# Fitting a nanobody to a YybH family protein

A site that mixes oily side chains with charges and exposed backbone poses a chemical problem: a binder must cover the nonpolar surface without leaving the polar groups short of partners. The target here, a YybH family protein from Alphaproteobacteria, has such a site, formed by a helix, neighbouring strands and loops. The binder was a 118-residue nanobody.

Target sequence: MNAAQTPEELHQDLARAYGARDLDGLLALFEADATLVLQPGAFARGSGEIRTALAGFLQLGGVMAVETIEVVPAGDCALTRTFWSIAEAGETKLSAHGVEILHKGEDGRWRFLLDHPFGGDEQARP

Starting nanobody: QVQLQESGGGLVQAGGSLRLSCAASGSIYSGHIMGWYRQAPGKEREFVAAITFEGSTKYADSVKGRFTISRDNAKNTVYLQMNSLKPEDTAVYYCAVKFVFSPDYGYWGQGTQVTVSS

Modelled complex:
Amino acid sequence: MNAAQTPEELHQDLARAYGARDLDGLLALFEADATLVLQPGAFARGSGEIRTALAGFLQLGGVMAVETIEVVPAGDCALTRTFWSIAEAGETKLSAHGVEILHKGEDGRWRFLLDHPFGGDEQARP
Amino acid sequence: QVQLQESGGGLVQAGGSLRLSCAASGSIYSGHIMGWYRQAPGKEREFVAAITFEGSTKYADSVKGRFTISRDNAKNTVYLQMNSLKPEDTAVYYCAVKFVFSPDYGYWGQGTQVTVSS
């Protein structure tokens, strides 16, 4: 049984579940009604769509690392910023700055309510 | 919507070189993989090379040492430098984009013909 989770521990659980290829474990880190941003104008909403997106993410392989940059609490929610990467054989395949809204449930555990894995990156303007 | 435009195909003698380009237009996050696939007449489309936004590359065994994929992130353009071309490299070459959170390749180009004469 896990102790009460922090936002930082949620980020570490994400990296661990990725490394274990644990799709169910990854999905469990999201609220049932969560939103995952995929690309501009494209979102995965709710467990079914998020599961499909996470399955695609796992196809990258490699090892994930997640660094918590900032946690800004707001009641039972928090805004967080992260830097995450996926590496294979010592070579970084991808990295990005994420922005997230987390929600602390009645069980005391933090989950993603909204996850924008690229929300902290500089984006091309129209 | 992302649109992909290939260029640089043509007719070349065996042993020659060609450089393909694929320009992506539209909004795109850094979390994507761009790649080249090819399809010869009567054959299934096959993987050639891929590159991530960070520049990590992967190649089919049949092209390693002869083909080099690269990219210009400012232009959202990938290049395929094809050296030491062989008749068996003759195919339509397609550019494609896979977003890391998508289960499938999302966008494909129209293709560009590469013909290698003996």

All structures and outcomes described here are model predictions, plausible but never measured. Numbering is sequential along each chain and follows no antibody scheme. Residues belong to the nanobody unless assigned to the target.

At the start, Y29 in CDR1 lay across target V37 to P40, and T52, E54 and S56 in CDR2 met the target strand around K93. In CDR3, V100 and F101 rested against a nonpolar patch around target F57. Each mutant was built on the best design so far and compared with it.

## 1. G31→S

The takeaway for G31→S was that predicted binding deteriorated. This CDR1 glycine had only grazed target L94 and F118, and serine made firmer contact with F118. However, S27 lost target P40, and Y29 lost target V37 and H116. The added side chain may have nudged the loop, costing more than it gained.

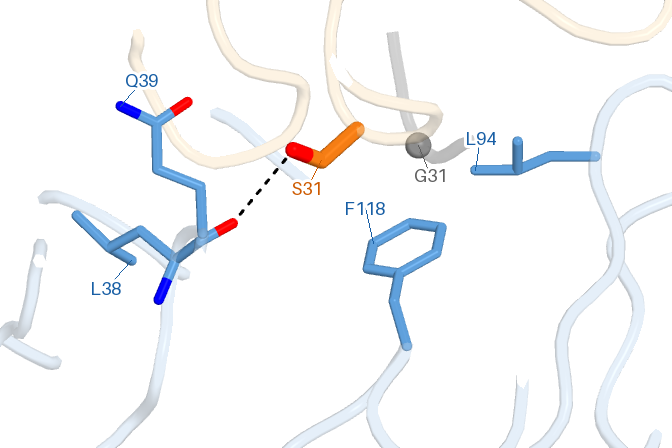
G31→S near target L38, Q39, L94 and F118, with the old side chain in gray, the new one in orange and target residues in blue. Only one of the repeated predictions is pictured each time, with dashes for its possible hydrogen bonds; the discussion ignores those that don't recur across predictions.

## 2. G31→A + E54→D

Modelling G31→A + E54→D suggested much poorer binding. No reliable bound structure emerged, so there were no new contacts to examine. E54 had lain along target K93 and L94 and hydrogen-bonded to target S95. Aspartate keeps the charge but may fall short of that partner, while alanine could have disturbed CDR1; the two effects could not be separated.

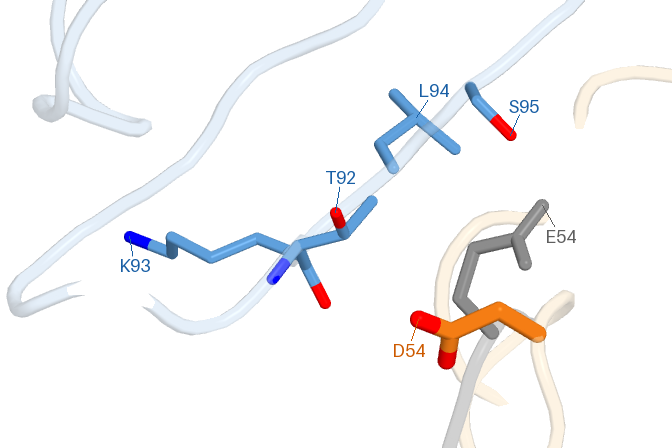
E54→D beside target T92, K93, L94 and S95.

## 3. Y29→F + S102→N

In the Y29→F + S102→N mutant, the predicted hold on the target was about unchanged. Without its hydroxyl, residue 29 lost the hydrogen bond to target H116 and several other contacts, keeping target Q39, P40 and F118. Residue 102 in CDR3 only brushed target G56, before and after. Nearby, H32 gained a hydrogen bond to target Q39 and F99 reached target L38 and F118, perhaps offsetting the losses. The starting design was retained.

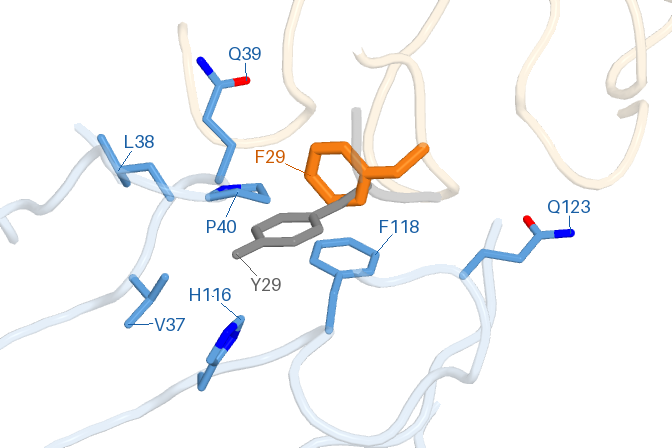
Y29→F among target V37 to P40, H116, F118 and Q123.

## 4. I28→H + P103→Y

For I28→H + P103→Y, the upshot was a steep fall in predicted binding, and the nanobody could not be placed with confidence. Both original residues were peripheral, I28 in CDR1 skimming target P40 and P103 in CDR3 skimming target G56 and Q59. Either new ring might have crowded the rim or reshaped its loop, but the contacts left the cause open.

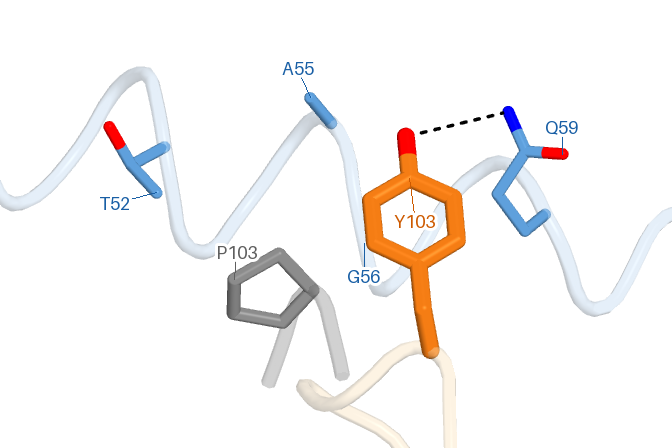
P103→Y near target T52, A55, G56 and Q59.

## 5. E54→S

Modelling E54→S pointed to poorer binding. Serine hardly reached target K93, L94 and S95, and glutamate's hydrogen bond to S95 disappeared. A new bond from S56 to the backbone of target T92 did not compensate. The position seemed to need length, with methylenes to lie along the strand and a polar tip to meet it.

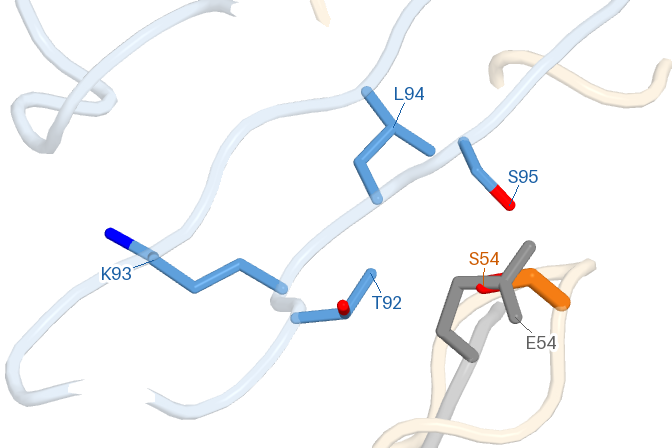
E54→S beside target T92, K93, L94 and S95.

## 6. F101→L

With F101→L, the modelled grip was weaker. The phenyl ring had sat among target L36, L38, A53, F57, P117 and F118, whereas leucine kept only L38, F57 and P117. S102 gained a hydrogen bond to target Q39, but the design still lost ground. Leucine is suitably hydrophobic, yet was probably too small and the wrong shape to fill this pocket.

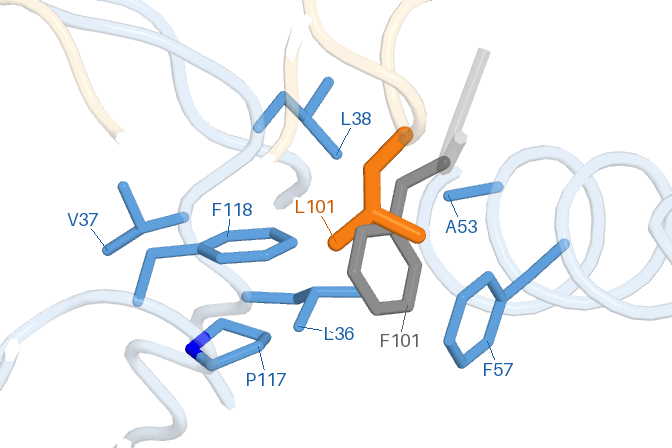
F101→L among target L36, V37, L38, A53, F57, P117 and F118.

## 7. S30→H + T52→H

The verdict on S30→H + T52→H was far worse predicted binding, with no trustworthy arrangement of the complex. S30 had hydrogen-bonded to target D121, while the nanobody's T52 had bonded to the backbone of target K93 and touched K93 and L94. Rigid imidazoles may not reproduce the geometry of those small hydroxyl side chains, though neither substitution could be blamed individually.

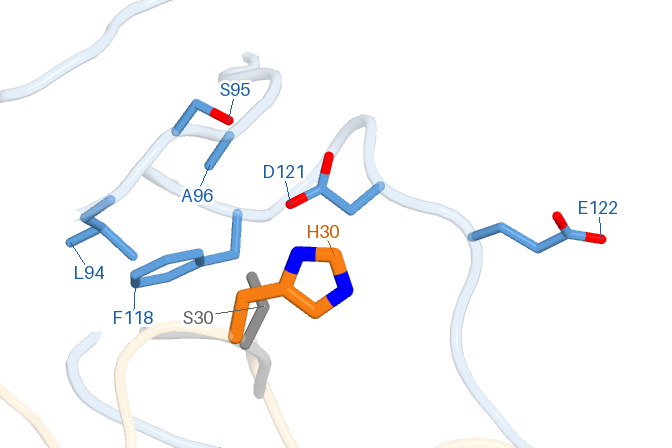
S30→H near target L94, S95, A96, F118, D121 and E122.

## 8. S30→R

Modelling S30→R indicated better binding. Serine had offered one hydrogen bond to target D121. Arginine formed a salt bridge with that aspartate, bonded to the backbone of target S95 and lay against target A96 and F118. Elsewhere, S56 gained a hydrogen bond to target E91, and V100 lost target L60. A long, flexible chain ending in a cationic donor appeared well suited to spanning strand and acidic loop. This became the best design so far.

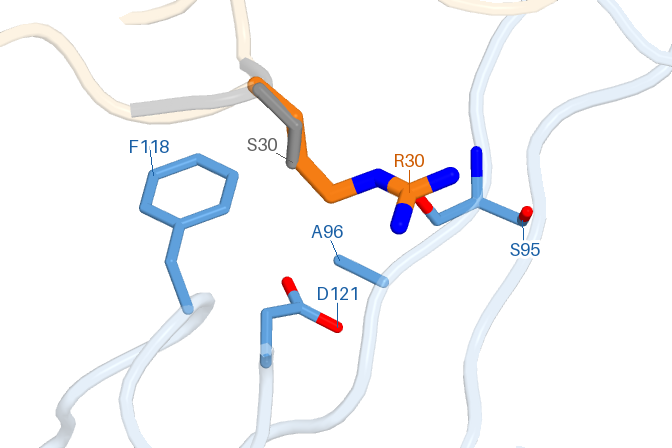
S30→R beside target S95, A96, F118 and D121.

## 9. V100→G

In the V100→G mutant, the predicted hold was far weaker, and the model settled on no dependable complex. Valine had contacted target F57 and L94 and made a main-chain hydrogen bond with F57. Glycine could in principle keep that bond, so the likelier causes were lost nonpolar cover and a floppier CDR3.

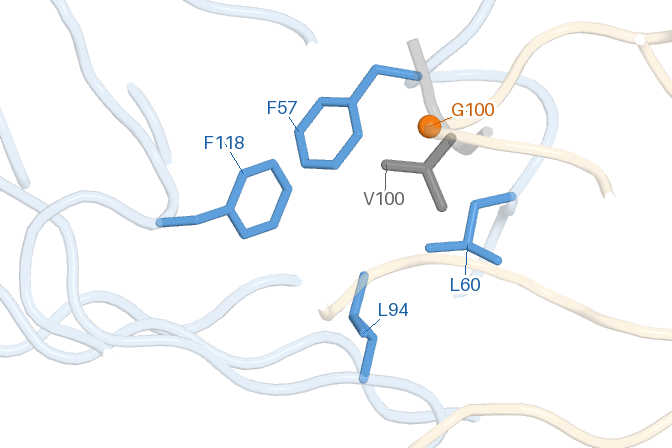
V100→G laid onto the earlier design's pose, with target F57, L60, L94 and F118.

## 10. R30→T + P103→H

The takeaway for R30→T + P103→H was a decline in predicted binding. Threonine hydrogen-bonded to target D121 but gave up the salt bridge and the contacts with target S95, A96 and F118. Histidine engaged the helix more than proline had, touching target A55 and bonding to target Q59. Losing arginine plausibly outweighed that gain, although histidine was never tested alone.

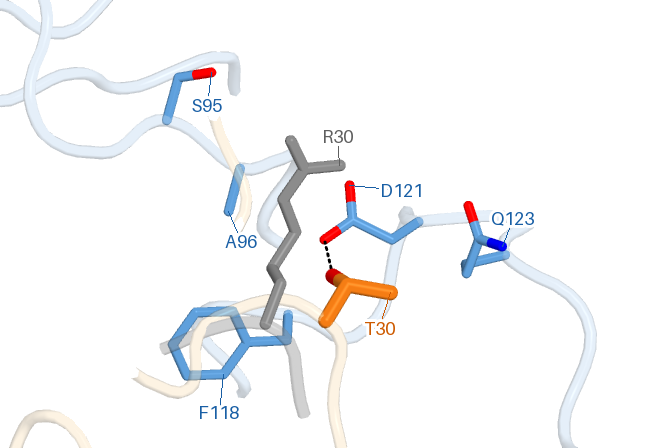
R30→T near target S95, A96, F118, D121 and Q123.

## 11. F101→Y + S102→I

Modelling F101→Y + S102→I suggested poorer binding. Tyrosine kept all of phenylalanine's partners, and residue 102 stayed marginal, shifting from target G56 and Q59 toward target L38 and Q39. R30 lost target F118, and S56 lost its bond to target E91. Burying an unpaired hydroxyl might have been costly, or isoleucine might have strained the loop; the contacts did not say which.

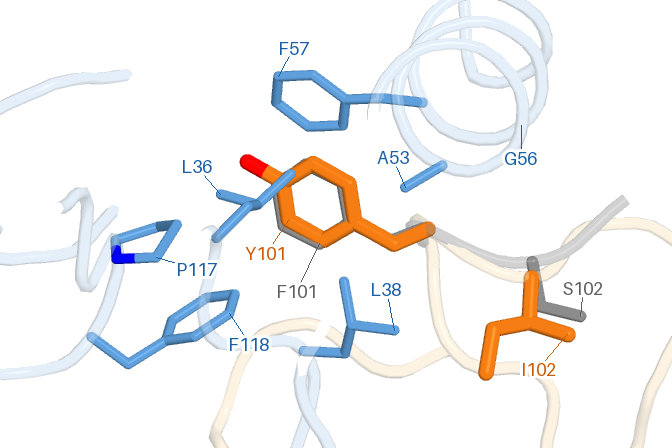
F101→Y + S102→I with target L36, L38, A53, G56, F57, P117 and F118.

## 12. R30→F + E54→Q

With R30→F + E54→Q, the computed hold was weaker. Phenylalanine touched target F118 and D121 but could supply neither the salt bridge nor the bond to the backbone of target S95. Glutamine kept target L94 and its own bond to the S95 backbone, while losing target K93 and the other hydrogen bond to S95. Each substitution removed a charge near an opposite charge on the target, so both may have contributed.

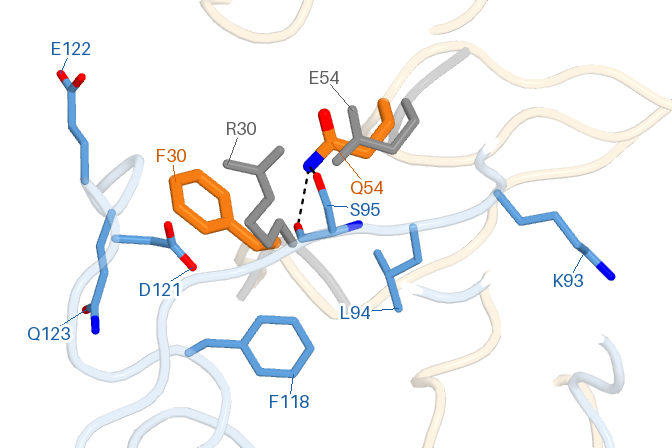
R30→F + E54→Q with target K93 to S95, F118 and D121 to Q123.

## 13. P103→L

For P103→L, the upshot was improved predicted binding. Proline had scarcely met target G56 and Q59, whereas leucine settled against target T52 and A55, with no changes in contacts elsewhere. The methyl groups of those helix residues offer a shallow nonpolar surface that leucine could plausibly cover, and removing proline may also have relaxed the loop. This mutant, carrying R30 and L103, became the best design so far.

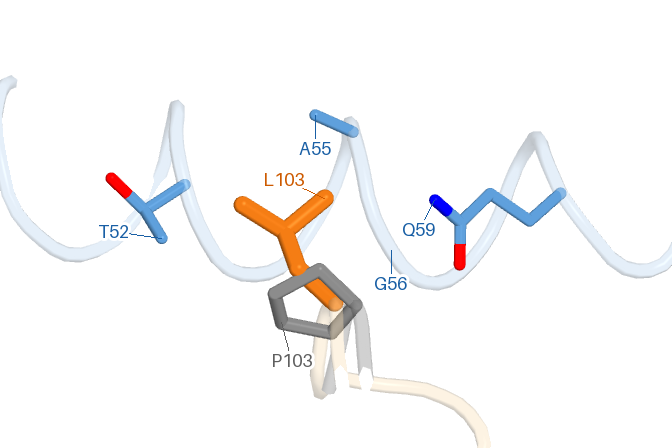
P103→L beside target T52, A55, G56 and Q59.

## 14. Y29→H + G31→M

Modelling Y29→H + G31→M pointed to poorer binding. Histidine retained only target P40 and F118 from tyrosine's broad footprint, and the backbone hydrogen bond to target Q39 vanished. Methionine reached target W84, L94 and F118, well beyond glycine, but R30 lost target A96 and F118. The bulk at 31 may have displaced its neighbours, or the smaller, more polar ring may have covered too little.

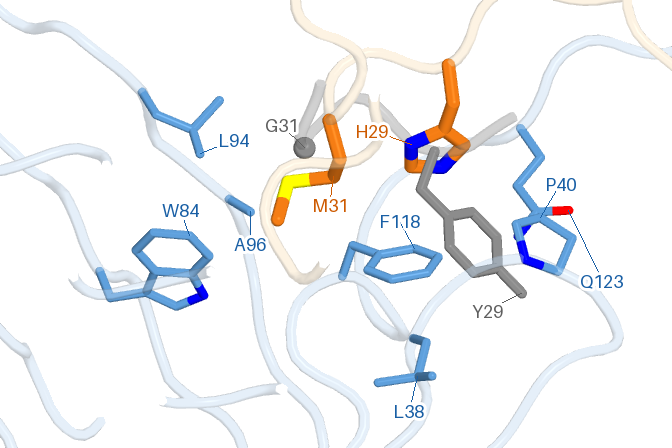
Y29→H + G31→M with target L38, P40, W84, L94, A96, F118 and Q123.

## 15. R30→F

In the R30→F mutant, the predicted hold was much weaker. Arginine had bonded to the backbone of target S95 and contacted target A96, F118 and D121. Phenylalanine left them all for target E122, Q123 and A124. Y29 also lost its backbone bond to target Q39, and CDR2 lost contacts with target K93 and E91. This lone substitution argued that arginine's value lay in its flexible reach and polar tip, which bulk could not replace.

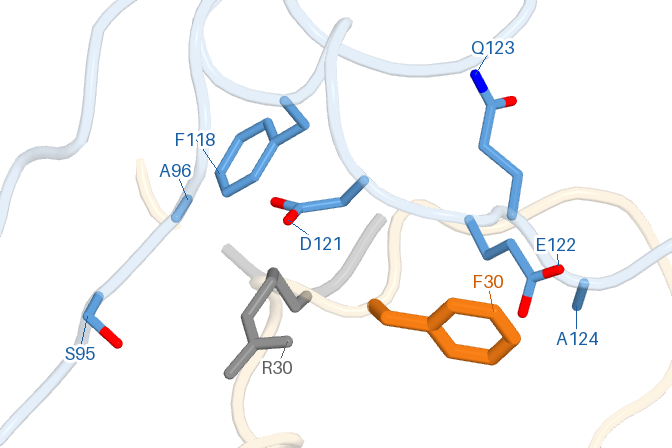
R30→F near target S95, A96, F118 and D121 to A124.

## 16. G31→S + F99→N

The verdict on G31→S + F99→N was better predicted binding. Serine again contacted target F118. In CDR3, F99 had merely leaned on target Q39, whereas asparagine hydrogen-bonded to it and to the backbone of target L38. H32 also bonded to target Q39 and V100 reached target F118, although S27 and Y29 lost contacts.

Because G31→S alone had been unfavorable, asparagine's pairing with these polar groups was the likelier source of the gain. That test used a different background, however, and F99→N was never tried alone. Both substitutions entered the best design so far.

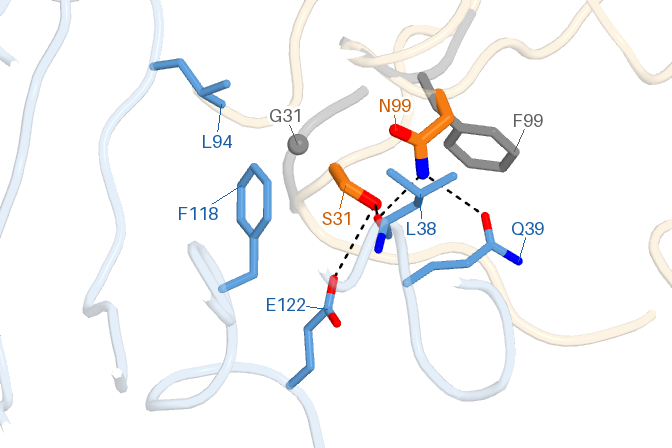
G31→S + F99→N with target L38, Q39, L94, F118 and E122.

## 17. F101→V

Modelling F101→V suggested far poorer binding. Valine kept target L38, A53 and F57 but no longer reached target L36 or P117. New contacts from V100 to target L94 and from L103 to target T52 did not rescue it. As with leucine, a smaller side chain probably left the pocket underfilled.

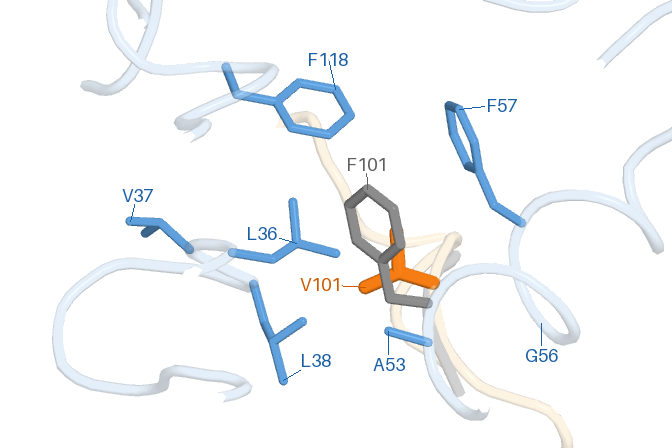
F101→V among target L36, V37, L38, A53, G56, F57 and F118.

## What this target wants from a binder

The best design overall was mutant 16, carrying S30→R + G31→S + F99→N + P103→L. Its interface was modelled with confidence, and it was predicted to bind far better than the starting nanobody.

Final nanobody: QVQLQESGGGLVQAGGSLRLSCAASGSIYRSHIMGWYRQAPGKEREFVAAITFEGSTKYADSVKGRFTISRDNAKNTVYLQMNSLKPEDTAVYYCAVKNVFSLDYGYWGQGTQVTVSS

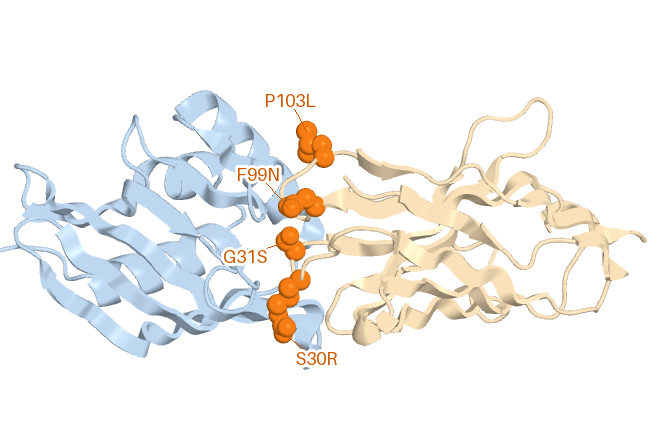
The final complex, with the target in pale blue, the nanobody in pale orange and side chains that differ from the start as orange spheres.

The predictions favored a nonpolar core in CDR3, with phenylalanine at 101 filling the pocket of target L36, L38, A53, F57 and P117, and valine at 100 against target F57. Leucine at 103 extended that cover along the helix near target A55.

Around the core, they favored polar side chains with enough reach. Arginine at 30 linked the backbone of target S95 to the region of F118 and D121, although its salt bridge did not persist in later models. Glutamate at 54 bonded to target S95, beside the nanobody's T52 on the backbone of target K93. Asparagine at 99, introduced together with serine at 31, paired with target Q39 and the L38 backbone. At 29, tyrosine or phenylalanine appeared acceptable over target Q39 and P40.

The changes to avoid, on these predictions, were shrinking residues 100 or 101, shortening residue 54 and putting a ring in place of arginine at 30. Added bulk at 31 also deserved caution, since even serine there helped form a better design only in combination with other substitutions.